# Minibinder variants against an Ig-like domain-containing protein

The target was an Ig-like domain-containing protein from Otophysi.

Target sequence: MAKANKDDFQLVLQKAGKTRVEWGSDITVPCHLSPEISAVDMEIRWFKETDCVCLYKNRQMFEGRGYKGRVSLFTEELDRGNVSLQLQDFGRSDVGDYLCQVTRTDRTEEITIRVGY

Starting binder, the first parent sequence: PPPRAGETEEERRERREAEEVYYQEVKFKVAIALKEPPELKRGVSLSPESIESIADEVYARLIERGLINPNGSVSYRHVVRVVREVLRERRAQ

The two are predicted to dock like this:
């Protein structure tokens, strides 16, 4: 498109191959910006179904209710567009659809990633 | 919000953080309940009356789907506020 903004981005599943999970393990729910622009100043929201798992806003990360101490982002890789979710101690209640939403200014991109099926 | 009696600075910070996450959950649930046909997205009035009418439908739908409880912590006023914000964001896109 002739008016494509070079700051436009999409969310993609990081090249992880299989998303096989082992109970009790720490897992990564992969998500990456394409092209690899910085997400440091963006707003990142992770949901499991309708519950907020993790919120990143104003360069601060907030843990979702019921996820205290089990969730994080790769904050040192945000500047390269890695917005993946780290989830510790994966259990049966963690199986499901994870939604990543990333907002820059007034534009939001999102992708759903199925984990543990 | 002002500190509560006996509340430490850490407890106040934790409460603010919990409120922010809670707001994002309500906002996402409202967005799910608020299906928007393409025509409605462009023609929706942001008048208080229109927003209240939409919020009534959204609130009922959230209860019907089990996303909120009628006697729970999510008030109708919170739903109205969030509906207004979601509609403004969609119009700006």
């Amino acid at each position: 498109m002739a008016k494509a903004n070079k700051d436009d981005f999409q969310l993609v599943l990081q090249k992880a191959g299989k998303t096989r999970v082992e109970w009790g393990s720490d897992i990564t729910v992969p998500c990456h910006l394409s092209p690899e622009i910085s997400a440091v100043d963006m707003e990142i929201r992770w949901f499991k179904e309708t519950d907020c798992v993790c919120l990143y806003k104003n360069r601060q990360m907030f843990e979702g209710r019921g996820y205290k101490g089990r969730v994080s982002l790769f904050t040192e890789e945000l500047d390269r567009g890695n917005v993946s979710l780290q989830l510790q101690d994966f259990g049966r209640s963690d199986v499901g659809d994870y939604l990543c939403q990333v907002t820059r200014t007034d534009r939001t991109e999102e992708i759903t990633i199925r984990v543990g099926y | 919000p002002p500190p509560r009696a006996g509340e430490t600075e850490e407890e106040r910070r934790e409460r603010r953080e919990a409120e922010e996450v809670y707001y994002q959950e309500v906002k996402f649930k409202v967005a799910i309940a608020l299906k928007e046909p393409p025509e409605l997205k462009r023609g929706v009035s942001l008048s208080p009356e229109s927003i209240e009418s939409i919020a009534d439908e959204v609130y009922a739908r959230l209860i019907e789907r089990g996303l909120i409880n009628p006697n729970g912590s999510v008030s109708y006023r919170h739903v109205v506020r969030v509906v207004r914000e979601v509609l403004r964001e969609r119009r700006a896109q």

No experiments stand behind these structures or binding outcomes; all were predictions.

## Trial 1: Glu20Lys

Weaker binding was computed for Glu20Lys. On the binder's first helix, Glu20 had rested against target Leu55 and formed a salt bridge with target Lys57, although it lay near the target's like-charged Glu43. The variant could not be placed reliably on the target, perhaps because attraction to Lys57 had become repulsion.

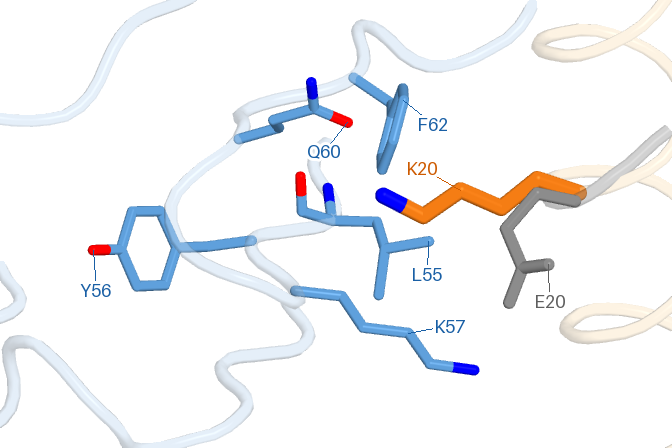
Glu20Lys is overlaid on the parent pose, with the old side chain gray, the new one orange and target residues, including Leu55, Lys57 and Phe62, blue. Here and below, any dashes link polar atoms that lie close in one sampled model; the description keeps to bonds found in a majority of the models.

## Trial 2: Glu20Asp + Lys29Glu + Leu67His

Against the parent sequence, Glu20Asp + Lys29Glu + Leu67His was predicted to bind more weakly. It shortened the acid that reached target Lys57 and changed two neighbors of target Thr50, helical Lys29 and loop residue Leu67. No dependable binding mode emerged, and no single mutation could be blamed.

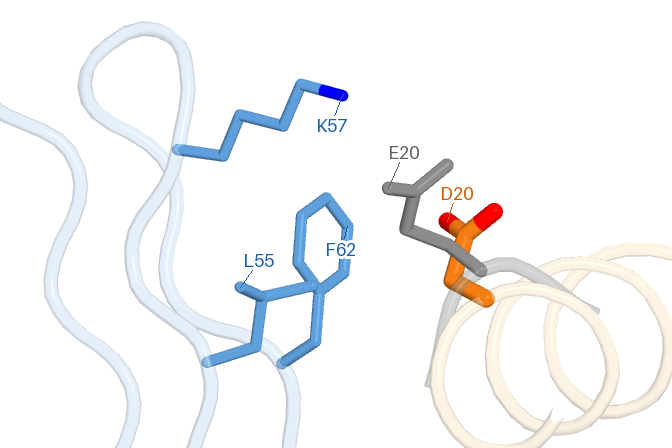
Glu20Asp is overlaid on the parent pose near target Leu55, Lys57 and Phe62.

## Trial 3: Glu20Tyr

Glu20Tyr was expected to roughly match the parent sequence as a binder. Tyrosine gave up the salt bridge but lay against target Leu55 and Phe62, while binder Gln24 lost contact with target Arg45. Aromatic packing may have offset those losses. The parent sequence kept Glu20.

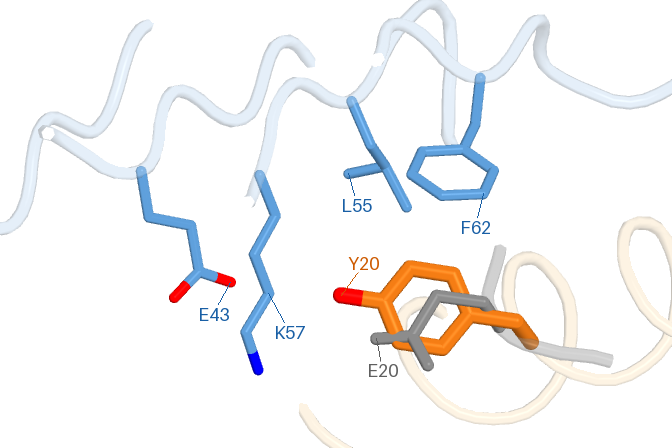
Glu20Tyr is shown with target Glu43, Leu55, Lys57 and Phe62.

## Trial 4: Glu25Arg

As a result of Glu25Arg, predicted affinity decreased. Glu25, on the first helix, had touched the target's acidic Asp51 and formed a salt bridge with its Arg65. Arginine might have suited Asp51, but the modelled complex became uncertain, suggesting that the pairing with Arg65 mattered more.

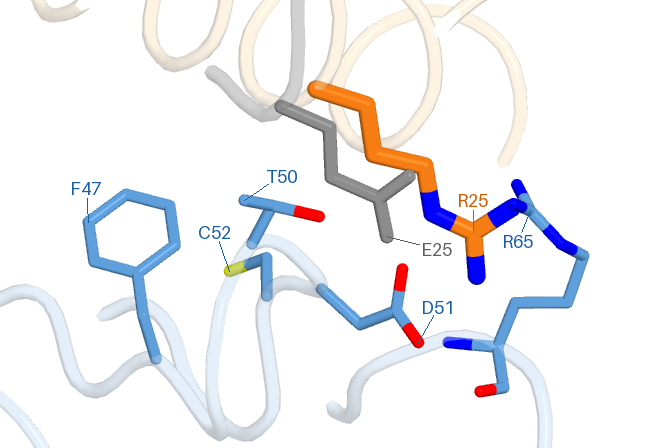
Glu25Arg is overlaid on the parent pose near target Asp51, Cys52 and Arg65.

## Trial 5: Glu17Asp + Val21Thr + Gln24Arg

For Glu17Asp + Val21Thr + Gln24Arg, computed binding was weaker. Along the first helix, Glu17 had met target Phe62, Val21 target Cys52, and Gln24 target Arg45 and Leu55. Shorter reach, added polarity or a positive charge beside Arg45 could each have hurt, but no trustworthy structure distinguished them.

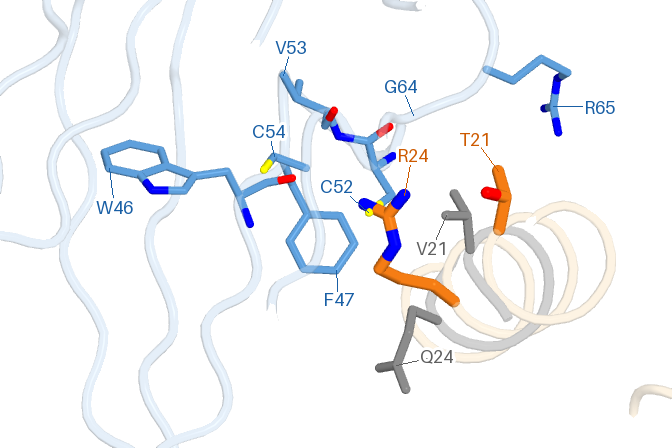
Gln24Arg and Val21Thr are overlaid on the parent pose near target Phe47, Cys52 and Gly64.

## Trial 6: Glu20Trp + Glu25Ser + Phe28Leu

Relative to the parent sequence, Glu20Trp + Glu25Ser + Phe28Leu was modelled as a weaker binder, with no settled position. The acids that paired with target Lys57 and Arg65 were gone. So was the first-helix ring of Phe28, which had nestled against target Phe47, Thr50 and Leu99. These losses could not be separated.

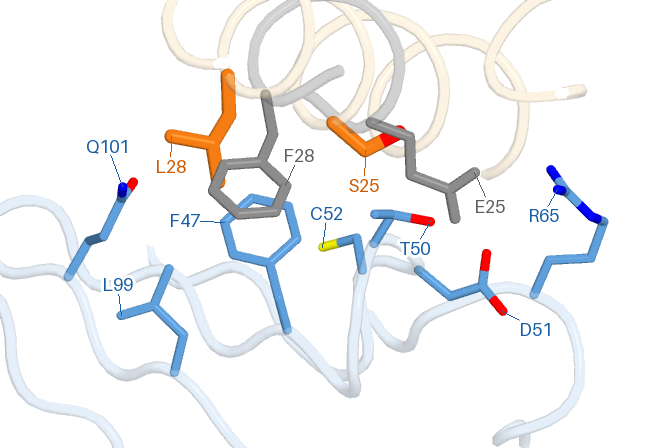
Phe28Leu and Glu25Ser are overlaid on the parent pose near target Phe47, Arg65 and Leu99.

## Trial 7: Phe28Tyr

With Phe28Tyr, the variant was predicted to bind about as well as the parent sequence. Tyrosine preserved the contacts with target Phe47, Thr50 and Leu99, so the shared ring probably did the work and the hydroxyl added little. Phe28 was retained.

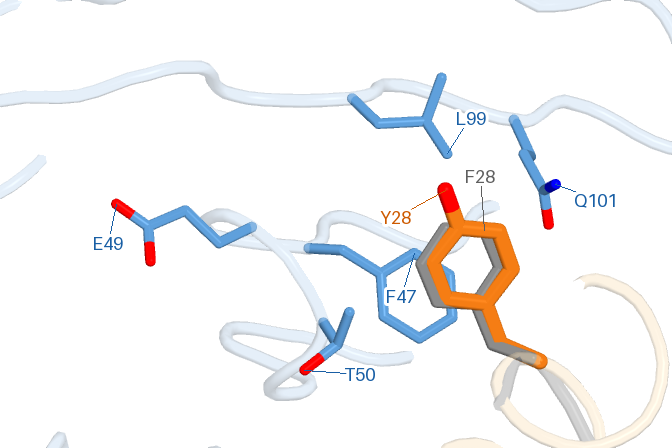
Phe28Tyr is shown with target Phe47, Thr50 and Leu99.

## Trial 8: Glu25Leu

Glu25Leu lowered the predicted affinity and left the binder's placement in doubt. Leucine removed the like charge beside target Asp51 but could not pair with target Arg65. Hydrophobic bulk apparently did not replace that salt bridge.

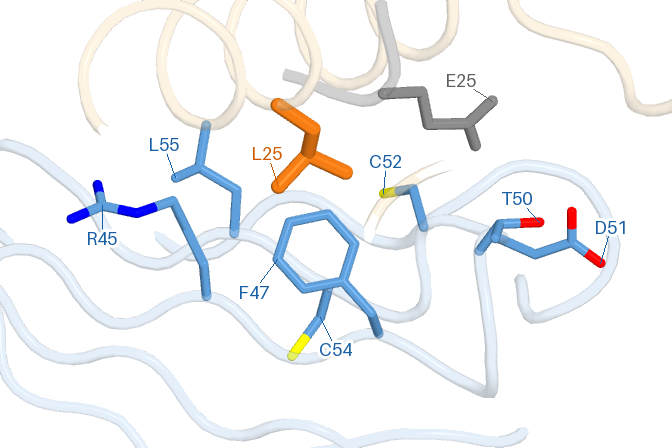
Glu25Leu is shown with target Phe47, Asp51 and Cys52.

## Trial 9: Glu25Arg + Pro48Glu + Leu67Val

The computation for Glu25Arg + Pro48Glu + Leu67Val gave weaker binding and no reliable complex. Pro48, on the binder's second helix, had made no lasting target contact, while Leu67 had touched target Thr50. Glu25Arg had already been unfavorable alone and could have accounted for the result.

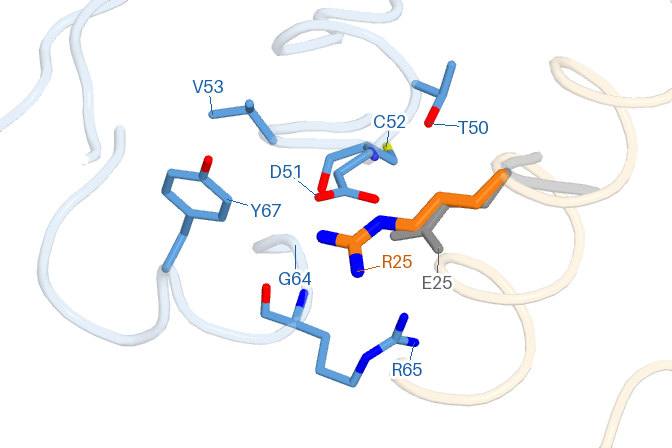
Glu25Arg is overlaid on the parent pose near target Asp51, Arg65 and Tyr67.

## Trial 10: Glu25Gln + Lys29His + Leu67Met

Compared with the parent sequence, Glu25Gln + Lys29His + Leu67Met was weaker in predicted binding. It neutralized the partner of target Arg65 and altered two side chains beside target Thr50. With the bound arrangement unresolved, either site could have been responsible.

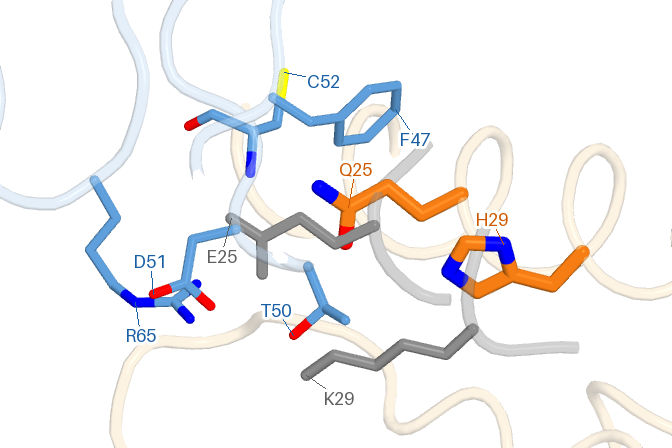
Glu25Gln and Lys29His are overlaid on the parent pose near target Thr50, Asp51 and Arg65.

## Trial 11: Val21Ile

Val21Ile was predicted to outperform the parent sequence as a binder. Valine had reached only target Cys52, whereas isoleucine also met target Leu55, Phe62, Glu63 and Gly64. Its extra carbon probably filled spare room while keeping valine's branch next to the backbone. Although binder Leu67 lost contact with target Thr50, this variant became the parent sequence.

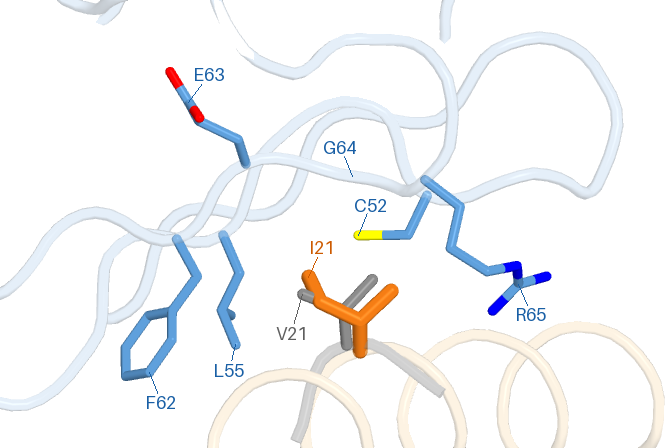
Val21Ile is shown with target Cys52, Leu55, Phe62, Glu63 and Gly64.

## Trial 12: Glu25Gln

With Glu25Gln, predicted affinity fell sharply, and no convincing complex formed. In the new parent sequence, Glu25 touched target Cys52 and hydrogen-bonded to its backbone, besides pairing with target Arg65. Glutamine offered similar size and could still form hydrogen bonds, which pointed to the missing charge as the cause.

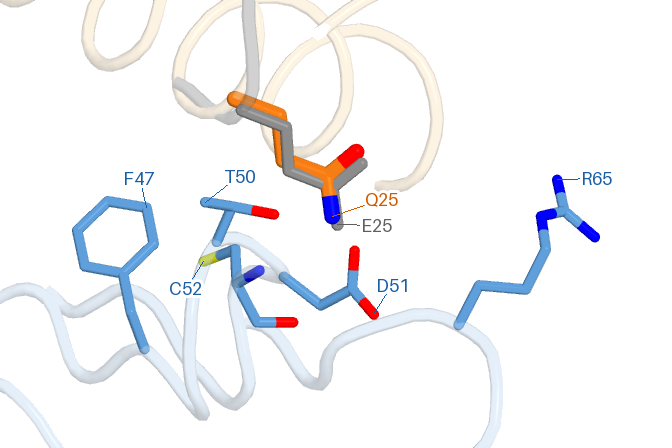
Glu25Gln is shown with target Asp51, Cys52 and Arg65.

## Trial 13: Glu25Arg

Far weaker binding was computed for Glu25Arg in the Ile21 background, again without a clear placement. Arginine presumably repelled target Arg65 and could not accept a hydrogen bond from the backbone of target Cys52.

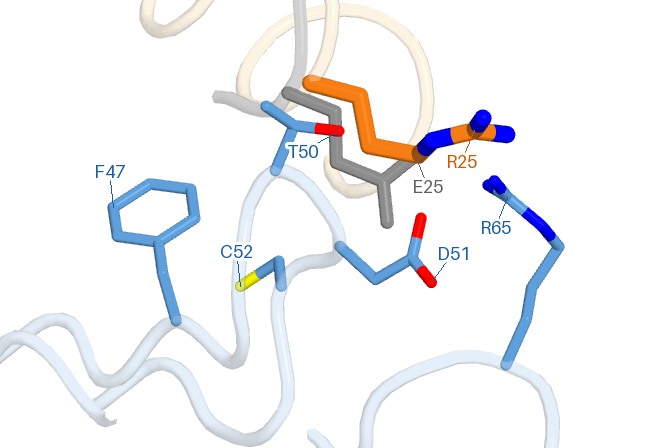
Glu25Arg is overlaid on the parent pose beside target Asp51, Cys52 and Arg65.

## Trial 14: Glu25Trp

Set against the parent sequence, Glu25Trp was predicted to be a much weaker binder. A large neutral ring replaced the carboxylate that had engaged target Cys52 and Arg65. Crowding may have added to the loss, though the model was too uncertain to show it.

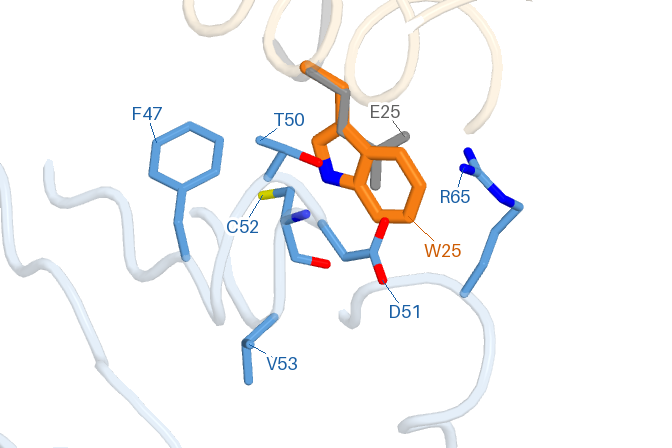
Glu25Trp is overlaid on the parent pose near target Phe47, Cys52 and Arg65.

## Trial 15: Glu25Ile + Glu39Asn + Gln93Ser

Glu25Ile + Glu39Asn + Gln93Ser left the parent sequence as by far the better predicted binder. Binder loop residue Glu39 had no persistent target contact, and terminal Gln93 only grazed target Asp106. Losing Glu25's polar interactions was the likeliest reason the variant found no firm position, although it was not isolated here.

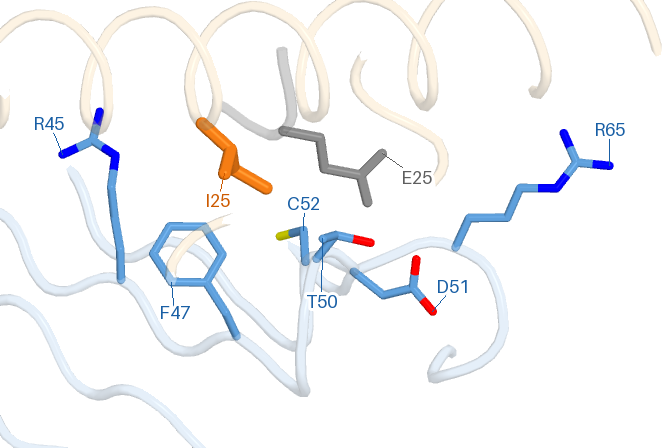
Glu25Ile is shown with target Asp51, Cys52 and Arg65.

## Trial 16: Lys29Leu

As a result of Lys29Leu, modelled affinity dropped steeply and the binding mode became unclear. Lys29 had simply leaned on target Thr50, a contact that did not explain so large an effect. Its charge may have complemented the target's acidic Glu49 and Asp51, but no salt bridge was seen.

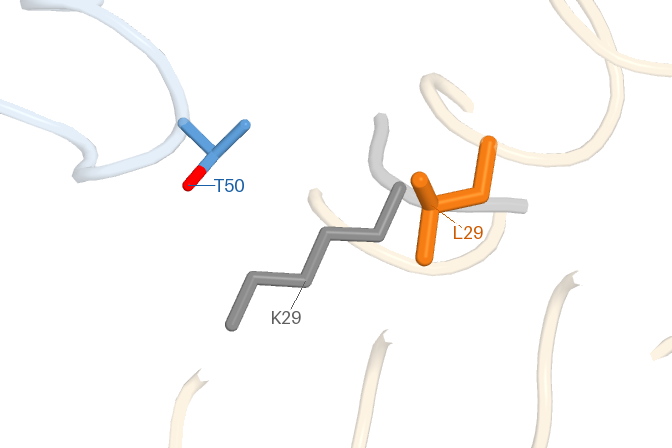
Lys29Leu is overlaid on the parent pose near target Thr50.

## Trial 17: Val82Ala

Tighter binding was computed for Val82Ala, which joined Ile21 in the parent sequence. At this position on the binder's third helix, neither side chain consistently touched the target, so contacts did not explain the gain. Alanine's greater helix propensity may have helped the fold.

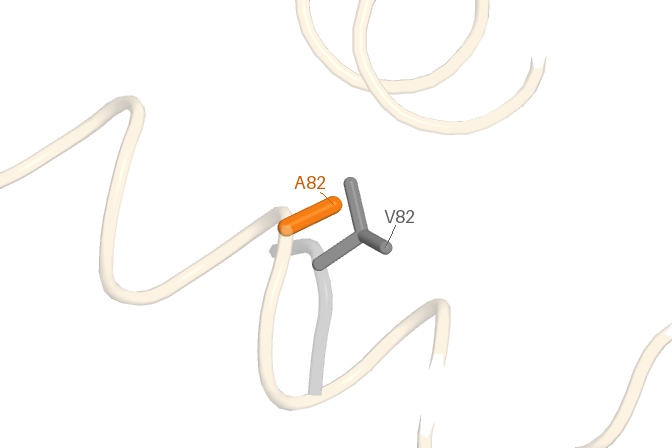
Val82Ala is shown with no target residue close enough to draw.

## Trial 18: Ile21Leu

Versus the parent sequence, Ile21Leu was predicted to bind far more weakly, with no well-defined complex. Ile21 had fitted against target Cys52, Phe62, Glu63 and Gly64. Leucine had the same size but branched one carbon farther out, suggesting that this site selected for shape as well as hydrophobicity.

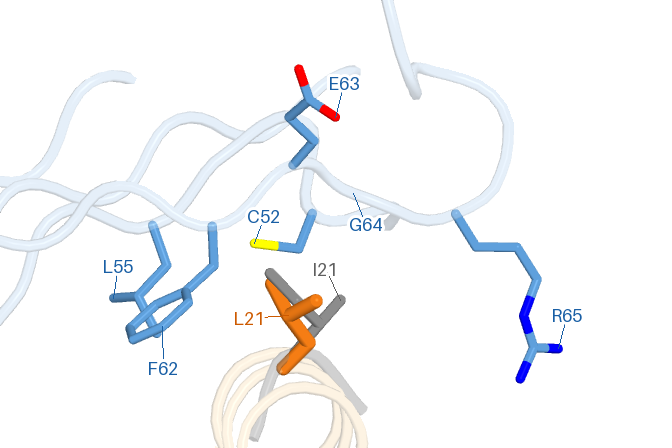
Ile21Leu is shown with target Cys52, Phe62, Glu63 and Gly64.

## Trial 19: Glu36Met + Ser47Asp + Asn71Asp

Glu36Met + Ser47Asp + Asn71Asp was expected to surpass the parent sequence as a binder, and all three mutations were kept. They lay in binder loops without sustained target contact before or after. Binder Glu20 gained a contact with target Phe62, but any effect appeared indirect and could not be credited to one mutation.

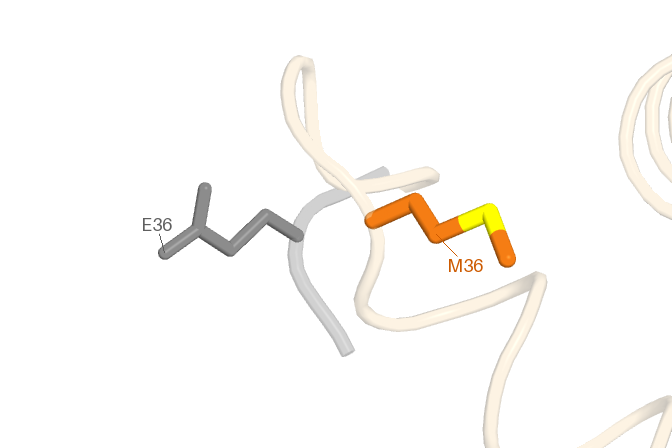
Glu36Met is shown with the old binder overlaid on the new pose and no target residue near enough to draw.

## What the predictions favored

The best design carried Val21Ile + Glu36Met + Ser47Asp + Asn71Asp + Val82Ala and was predicted to bind far better than the start, with a confidently modelled interface.

Final sequence: PPPRAGETEEERRERREAEEIYYQEVKFKVAIALKMPPELKRGVSLDPESIESIADEVYARLIERGLINPDGSVSYRHVVRAVREVLRERRAQ

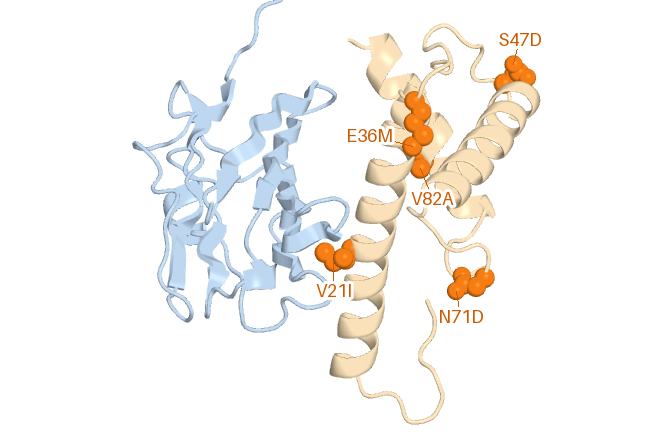
The final complex is shown with the target pale blue, the binder pale orange and side chains that differ from the start as orange spheres.

The binder's first helix carried the interface. The predictions favored isoleucine at position 21, against target Cys52 and Phe62 through Gly64; glutamate at 25, engaging target Arg65 and the Cys52 backbone; and lysine at 29, beside target Thr50.

Position 28 accepted either phenylalanine or tyrosine against target Phe47 and Leu99. Position 20 accepted glutamate, paired with target Lys57, or tyrosine, lying on target Leu55 and Phe62. Binder Glu17 and Gln24 also made contacts but were never varied alone.

The predictions argued against lysine at 20, leucine at 21 or 29, and every replacement tried for Glu25, despite its closeness to target Asp51. With that helix face preserved, some mutations away from the interface improved predicted binding further.